The target was a DUF1934 domain-containing protein from the bacterial group Bacillota, possibly just one domain of it. Its binding site spread across several strands and neighbouring loops, mixing hydrophobic side chains with acidic ones.

Target sequence: MTKDVLVTVKGLQSMEDGSPPEEVEMVAKGEYYYKNGHHYIFYNETIEGFTEQNRNSIKISENSVEVKKKGLTNMQMIFEEQKKNISYYATPFGNLQMGIAATNIDIKEQEKSLELCIDYALEINGEHAADCQIAVSVKEKNSGEFSLNI

The starting design was a helical minibinder of 68 residues: GGFLGALVLAYLLYNNPKAIEKVEKYYHNPKAIKEMKKIIKDYPNDKKKFFKAMFKVWKKYFLPKRQQ

Modelled complex:
Amino acid sequence: MTKDVLVTVKGLQSMEDGSPPEEVEMVAKGEYYYKNGHHYIFYNETIEGFTEQNRNSIKISENSVEVKKKGLTNMQMIFEEQKKNISYYATPFGNLQMGIAATNIDIKEQEKSLELCIDYALEINGEHAADCQIAVSVKEKNSGEFSLNI
Amino acid sequence: GGFLGALVLAYLLYNNPKAIEKVEKYYHNPKAIKEMKKIIKDYPNDKKKFFKAMFKVWKKYFLPKRQQ
């Protein structure tokens, strides 16, 4: 897989309040590296109305996935199947400590793409807050032409 | 961004409503800020309605465009 990639991040979240599940999708240009058995994905994130960007990284290892965000907000999440890890989310507006309990991590590698899917439960203040799924699709920029051409 | 960011922001604002003043310094969308301030005023003690209303604001103003 080439260094220059298209990163698609999809989230599906279900809250206990009876609300319908929410689906969120983001597409960004990014960078991909494979080194020492690890996959590294980097991309920037801009939200309308904010002037600052977050730099995001995803490190995929044999038994874990690390997601980091640095910028206006700072966060690190570590996903390990059947384990709960503590995550810290820091913002100019306050800080929050969370529990991340990954139940399934699926990785599909192909010559020109990589797909990652994580199911996890989110805890805040010791209380269950949401059931979440994050799907990350990494594709060579050339290959994006036939998946997005319609 | 994303759902996690929205959930974190809702928790921060519910626990400390004055944090909206800091959000306003960084976020330049007057319509979104006005709606969040109204939610803070309307539902200070109703967590369920507060979070539901905040997620509607997030969905309306903060979500990336989807390609169709």

All structures and binding effects here were predicted by computer, not measured in a laboratory. Each variant was built on the baseline, the best design up to that point, and compared with it.

## Variant 1: positions 3, 7 and 62

The binder took on phenylalanine 3 to tryptophan, leucine 7 to phenylalanine and phenylalanine 62 to glutamine. On the target, Phe3 had touched Gln13, Met15, Ala130 and Cys132; Leu7, Met15, Leu122 and Ile124; and Phe62, Phe50.

The predicted outcome was essentially unchanged binding, so the baseline stayed. Trp3 hydrogen-bonded to the target's Gln13, but both new rings lost Met15, and Gln62 moved to the target's Ile47. Gains and losses may have cancelled.

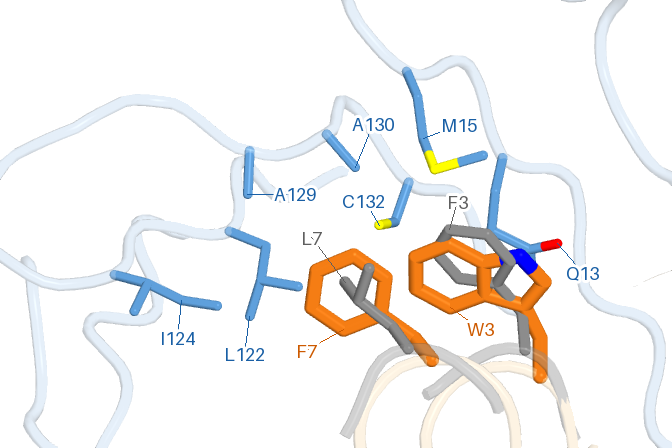
Phenylalanine 3 to tryptophan and leucine 7 to phenylalanine near the target's Gln13, Met15 and Ile124, with old side chains gray, new ones orange and target residues blue. Each close-up shows one of several predicted models, with close polar atoms joined by dashes; the discussion ignores those that don't recur across predictions.

## Variant 2: positions 12 and 23

Next came leucine 12 to arginine and valine 23 to leucine. The old residues had rested on the target's Gly94 and Phe93, respectively.

What the pair did to predicted binding was weaken it, and it was dropped. No reliable pose emerged. A long, charged arginine may suit that snug contact poorly, though the mutations were not tested separately.

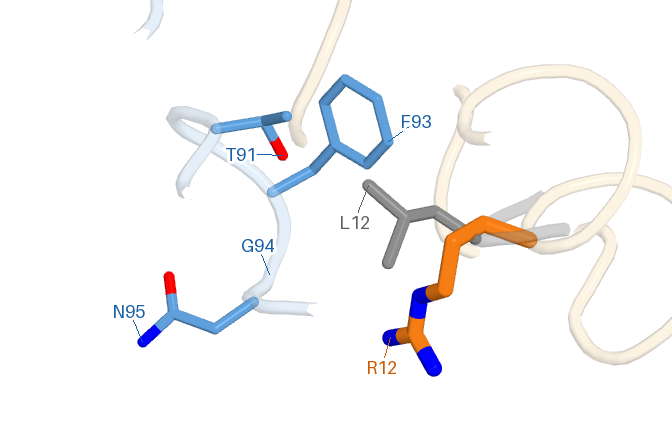
Leucine 12 to arginine beside the target's Thr91, Phe93, Gly94 and Asn95.

## Variant 3: positions 12, 28 and 62

This variant combined leucine 12 to histidine, histidine 28 to leucine and phenylalanine 62 to valine. The originals had met the target at Gly94, Gly49 (faintly) and Phe50, respectively.

Were the binder to adopt all three, the expected result would be a loss of binding, so the baseline held. The pose was too uncertain to interpret, though both setbacks so far had replaced the binder's Leu12.

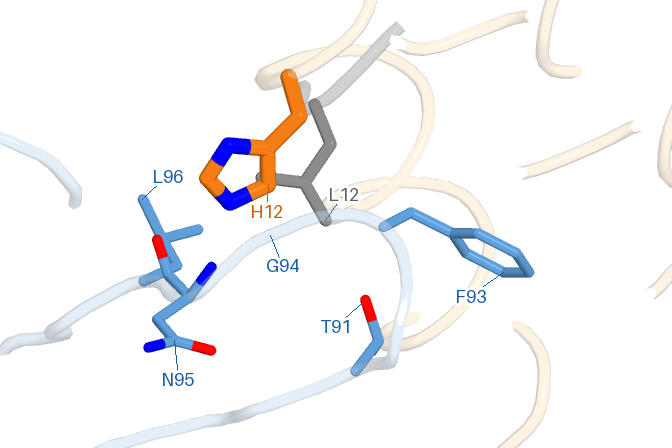
Leucine 12 to histidine near the target's Phe93, Gly94 and Leu96.

## Variant 4: positions 48 and 55

The mutations were lysine 48 to arginine and phenylalanine 55 to tryptophan. Lys48 had leaned on the target's Asp17, and Phe55 on its Met15.

These changes left predicted affinity about level and were not kept. Arg48 hydrogen-bonded to the target's Asp17 backbone, while Trp55 traded Met15 for Val24 and a hydrogen bond to Glu22. Such bonds may gain little when they merely replace bonds to water.

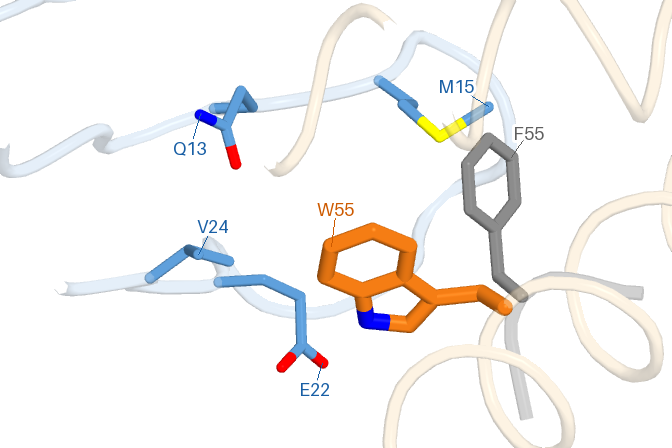
Phenylalanine 55 to tryptophan among the target's Met15, Glu22 and Val24.

## Variant 5: positions 27, 48 and 57

The binder received tyrosine 27 to aspartate, lysine 48 to leucine and valine 57 to leucine. Tyr27 had covered the target's Gly49 and Phe50, Lys48 had touched its Asp17, and Val57 had no lasting partner.

The computed outcome was a decline in binding, and the variant was discarded. Its pose was unreliable, but an aspartate near the target's Glu48 could plausibly have been repelled.

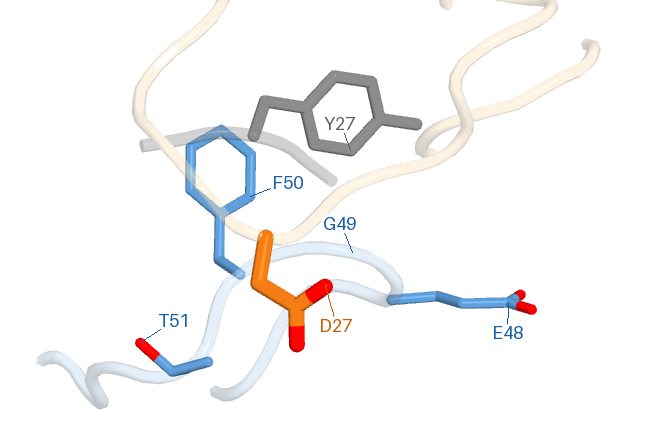
Tyrosine 27 to aspartate, overlaid on the earlier pose, near the target's Glu48, Gly49 and Phe50.

## Variant 6: positions 3, 9 and 27

Here the mutations were phenylalanine 3 to isoleucine, leucine 9 to tyrosine and tyrosine 27 to valine. Phe3 had sat by the target's Gln13, Met15, Ala130 and Cys132, Leu9 had grazed its Phe93, and Tyr27 had covered its Gly49 and Phe50.

Together they weakened predicted binding and were rejected. Ile3 shifted toward the target's Gly11, Glu22 and Val24, and Tyr9 reached its Thr73, Thr91 and Phe93. Val27 lost Gly49, and the binder's Trp58 lost Val24, which may have outweighed the additions.

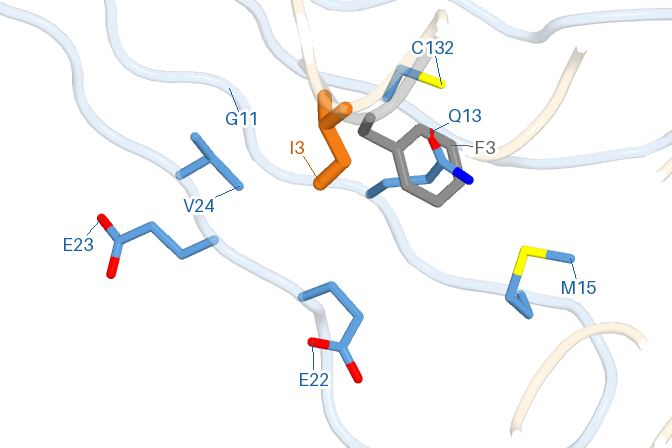
Phenylalanine 3 to isoleucine near the target's Gly11, Gln13, Glu22 and Val24.

## Variant 7: positions 27, 62 and 66

This set comprised tyrosine 27 to asparagine, phenylalanine 62 to leucine and arginine 66 to tyrosine. Tyr27 and Phe62 had both touched the target's Phe50, Tyr27 also its Gly49, while Arg66 had no steady contact.

With all three, the predicted result was an improvement in binding, and this became the baseline. Asn27 kept the old contacts and hydrogen-bonded to the target's Glu48 backbone. Leu62 made only glancing contact, but Tyr66 lay along the target's Met26 to Ala28 and hydrogen-bonded to its Glu45. The binder's Leu63 and Lys65 formed backbone bonds with the target's Glu48 and Thr46, suggesting that a newly anchored tail helped.

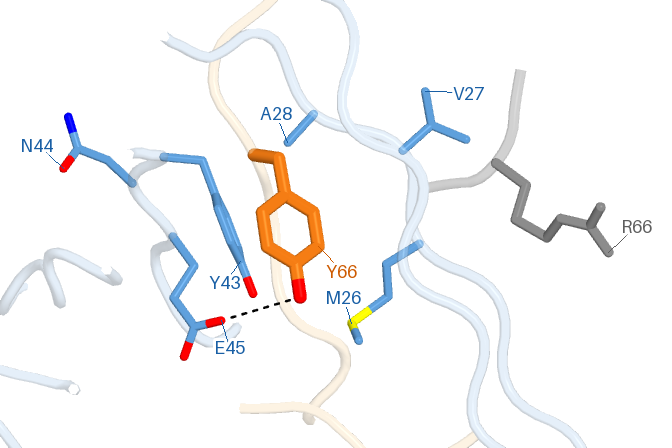
Arginine 66 to tyrosine, with the old binder overlaid on the new pose, near the target's Met26, Val27 and Glu45.

## Variant 8: positions 3 and 26

Phenylalanine 3 to tryptophan was paired with tyrosine 26 to lysine. Phe3 had by now been touching the target's Gln13 and Glu22, and Tyr26 its Phe50, Leu72, Pro92 and Phe93.

The changes increased predicted affinity and were carried forward. Trp3 met the target's Gln13, Ala130 and Cys132. Lys26 lost Leu72 but formed a salt bridge with the target's Glu52, and the binder's Lys65 gained one with Glu48. Lysine probably fitted because its carbon chain could lie against the rings while its charged tip reached the acid.

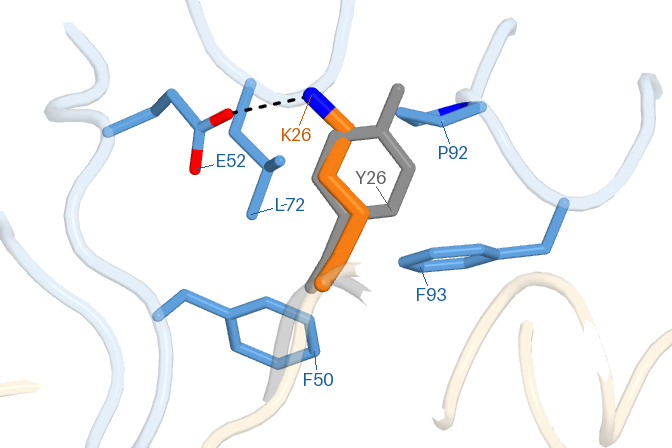
Tyrosine 26 to lysine among the target's Phe50, Glu52, Pro92 and Phe93.

## Variant 9: positions 1 and 26

The binder took on glycine 1 to histidine and lysine 26 to glutamate. Gly1 had only brushed the target's Glu45, Lys69 and Tyr89, while Lys26 had held the bridge to its Glu52.

The predicted outcome was a steep decline in binding, so neither was kept. His1 reached the target's Met77 and Ile134, but Glu26 lost Pro92 and the salt bridge. Putting a negative charge near Glu52 was the likelier cause.

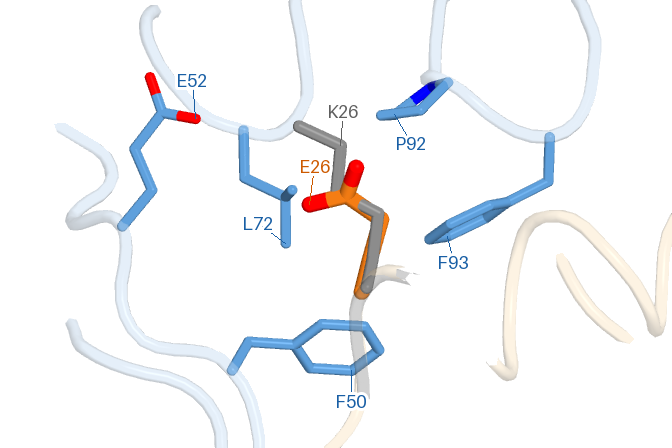
Lysine 26 to glutamate near the target's Phe50, Glu52 and Phe93.

## Variant 10: positions 63 and 64

The tail received leucine 63 to phenylalanine and proline 64 to lysine. Leu63 had shared a backbone bond with the target's Glu48, and Pro64 had skimmed its Glu45 to Ile47.

The pair strengthened modelled binding, giving a new baseline. Phe63 settled on the target's Val24 to Met26, and Lys64 on its Glu48. The binder's Leu62 took over the Glu48 backbone bond, while Lys65 left the target's Thr46 and Glu48 for a salt bridge with Glu25. Removing the rigid proline may have let the tail refit.

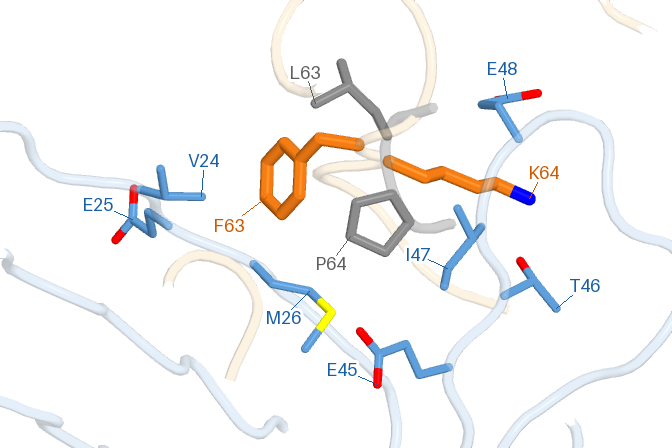
Leucine 63 to phenylalanine and proline 64 to lysine near the target's Val24, Met26 and Glu48.

## Variant 11: positions 23 and 48

Valine 23 to phenylalanine came with lysine 48 to isoleucine. The old residues had touched the target's Phe93 and Asp17, respectively.

Adopting both brought no real change in expected binding, and the baseline remained. Phe23 added the target's Phe50, and Ile48 still touched its Asp17. The binder's Lys52 formed a salt bridge with that aspartate, perhaps offsetting the lost charge.

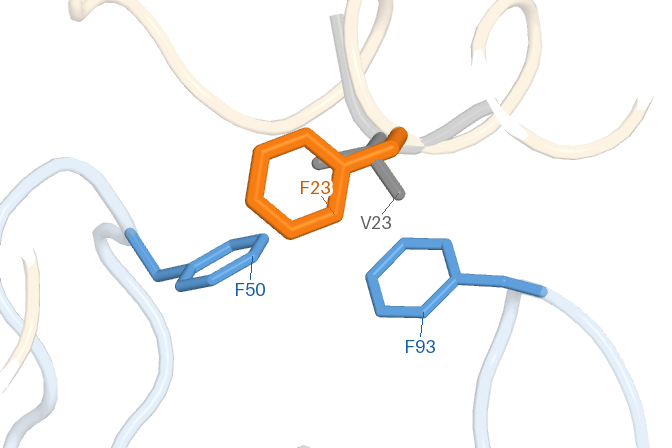
Valine 23 to phenylalanine beside the target's Phe50 and Phe93.

## Variant 12: positions 62 and 64

These mutations were leucine 62 to valine and lysine 64 to glutamate. Both old residues had engaged the target's Glu48, Leu62 through a backbone bond.

The changes sharply decreased predicted affinity and were dropped. Val62 touched Glu48 without that bond, Glu64 had no stable contact, and the binder's Lys65 lost the target's Glu25 and Val27. Charge repulsion, perhaps with valine's branching near the backbone, may have dislodged the tail.

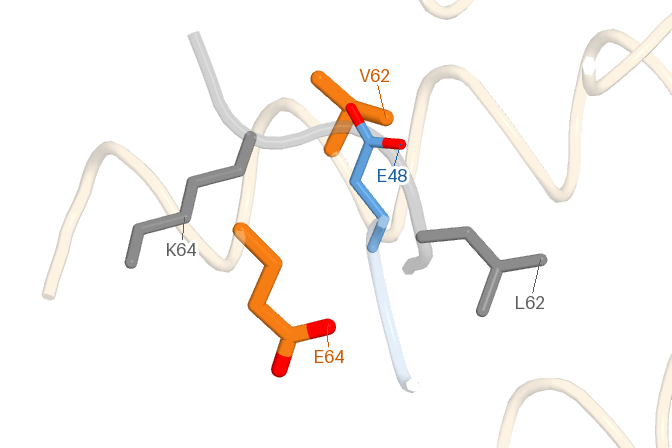
Lysine 64 to glutamate and leucine 62 to valine near the target's Glu48, with the old binder overlaid on the new pose.

## Variant 13: positions 23 and 55

The binder took on valine 23 to phenylalanine and phenylalanine 55 to methionine. Val23 had touched the target's Phe93, and Phe55 its Gln13.

The computed outcome was little change in binding, so the baseline stood. Phe23 again added the target's Phe50, while Met55 hardly reached its Gln13. Both positions seemed tolerant.

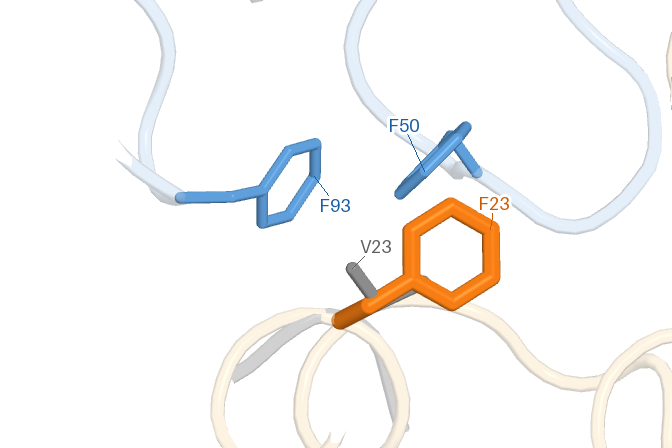
Valine 23 to phenylalanine with the target's Phe50 and Phe93.

## Variant 14: positions 12 and 66

Leucine 12 to phenylalanine accompanied tyrosine 66 to methionine. Leu12 had nestled against the target's Thr91 and Phe93 to Asn95, and Tyr66 against its Val27.

The pair greatly weakened predicted binding and was set aside. Met66 kept Val27, but Phe12 slid from Thr91 and Phe93 toward the target's Leu96. Leucine's shape may matter here, although it was never replaced alone.

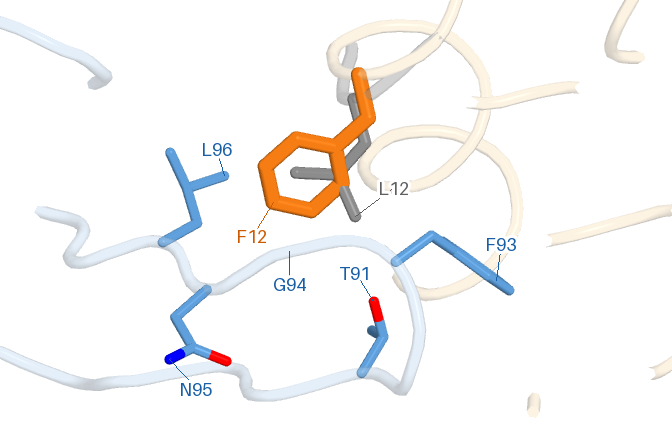
Leucine 12 to phenylalanine near the target's Thr91, Phe93, Gly94 and Leu96.

## Variant 15: positions 28 and 67

The mutations were histidine 28 to threonine and glutamine 67 to leucine. His28 had made a backbone bond with the target's Gly49. Gln67 had touched its Met26, Ala28 and Glu45 and hydrogen-bonded to its Val27 and Thr46.

The expected result was a large loss of binding, and neither was kept. Thr28 retained its bond and added another to Gly49, but Leu67 merely brushed Val27 and Ala28. The binder's Asn27 and Lys65 also lost their links to the target's Glu48 and Glu25. Glutamine's amide, which leucine lacks, had probably pinned the tail.

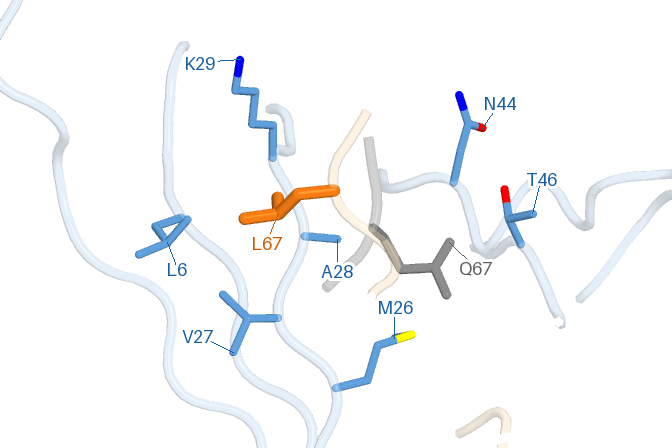
Glutamine 67 to leucine near the target's Val27, Ala28 and Thr46.

## Variant 16: positions 3 and 58

Tryptophan 3 to isoleucine was combined with tryptophan 58 to tyrosine. Both tryptophans had touched the target's Val24, Trp3 also its Gln13 and Glu22.

The changes increased predicted affinity and were kept. Ile3 preserved those contacts and added the target's Gly11. Tyr58 had no steady partner, but the binder's Lys59 reached the target's Val24 and hydrogen-bonded to its Glu23 backbone. Smaller side chains may have allowed a closer fit. Ile3 had also appeared in the unsuccessful variant 6, so context probably mattered.

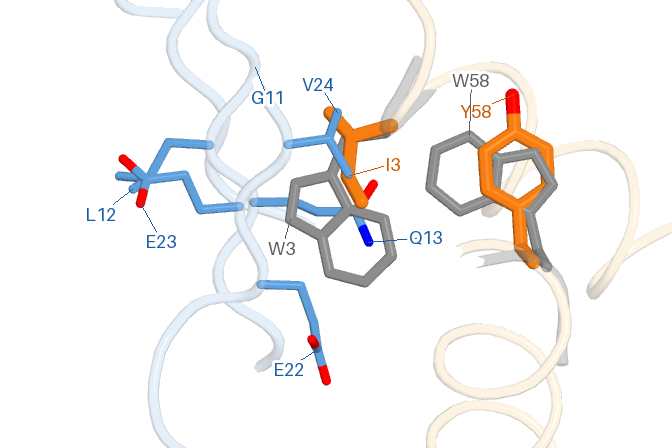
Tryptophan 3 to isoleucine and tryptophan 58 to tyrosine near the target's Gly11, Gln13, Glu22 and Val24.

## What the target wanted

Variant 16 was the best design overall, with a confidently modelled interface and far better predicted binding than the start.

Final sequence: GGILGALVLAYLLYNNPKAIEKVEKKNHNPKAIKEMKKIIKDYPNDKKKFFKAMFKVYKKYLFKKYQQ

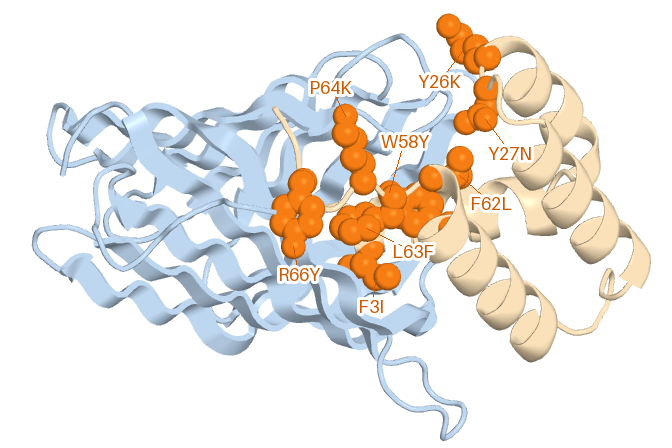
The final complex, with the target pale blue, the binder pale orange and side chains that differ from the start shown as orange spheres.

The predictions favored a hydrophobic face on the binder's first helix: Ile3 by the target's Gly11 and Val24, Leu4 and Val8 on its Tyr89, Leu7 on its Met15, Tyr11 on its Ile124 and Leu12 on its Gly94. They favored lysines at binder positions 26, 59 and 65, paired with the target's Glu52, Glu22 and Glu25, and a small, neutral hydrogen-bonding residue, Asn27, by its Glu48 backbone. The tail did best with Leu62 bonded to that backbone, Phe63 and Tyr66 along the target's Val24 to Val27, Lys64 beside its Glu48, and Gln67 bonded to its Val27 and Thr46.

Since mutations always came in groups, individual credit remained an inference. Still, the predictions argued against acidic residues at binder positions 26, 27 and 64, valine at 62, and replacing Leu12 or Gln67. Extra contacts at positions 23, 48 and 55 brought no clear predicted gain.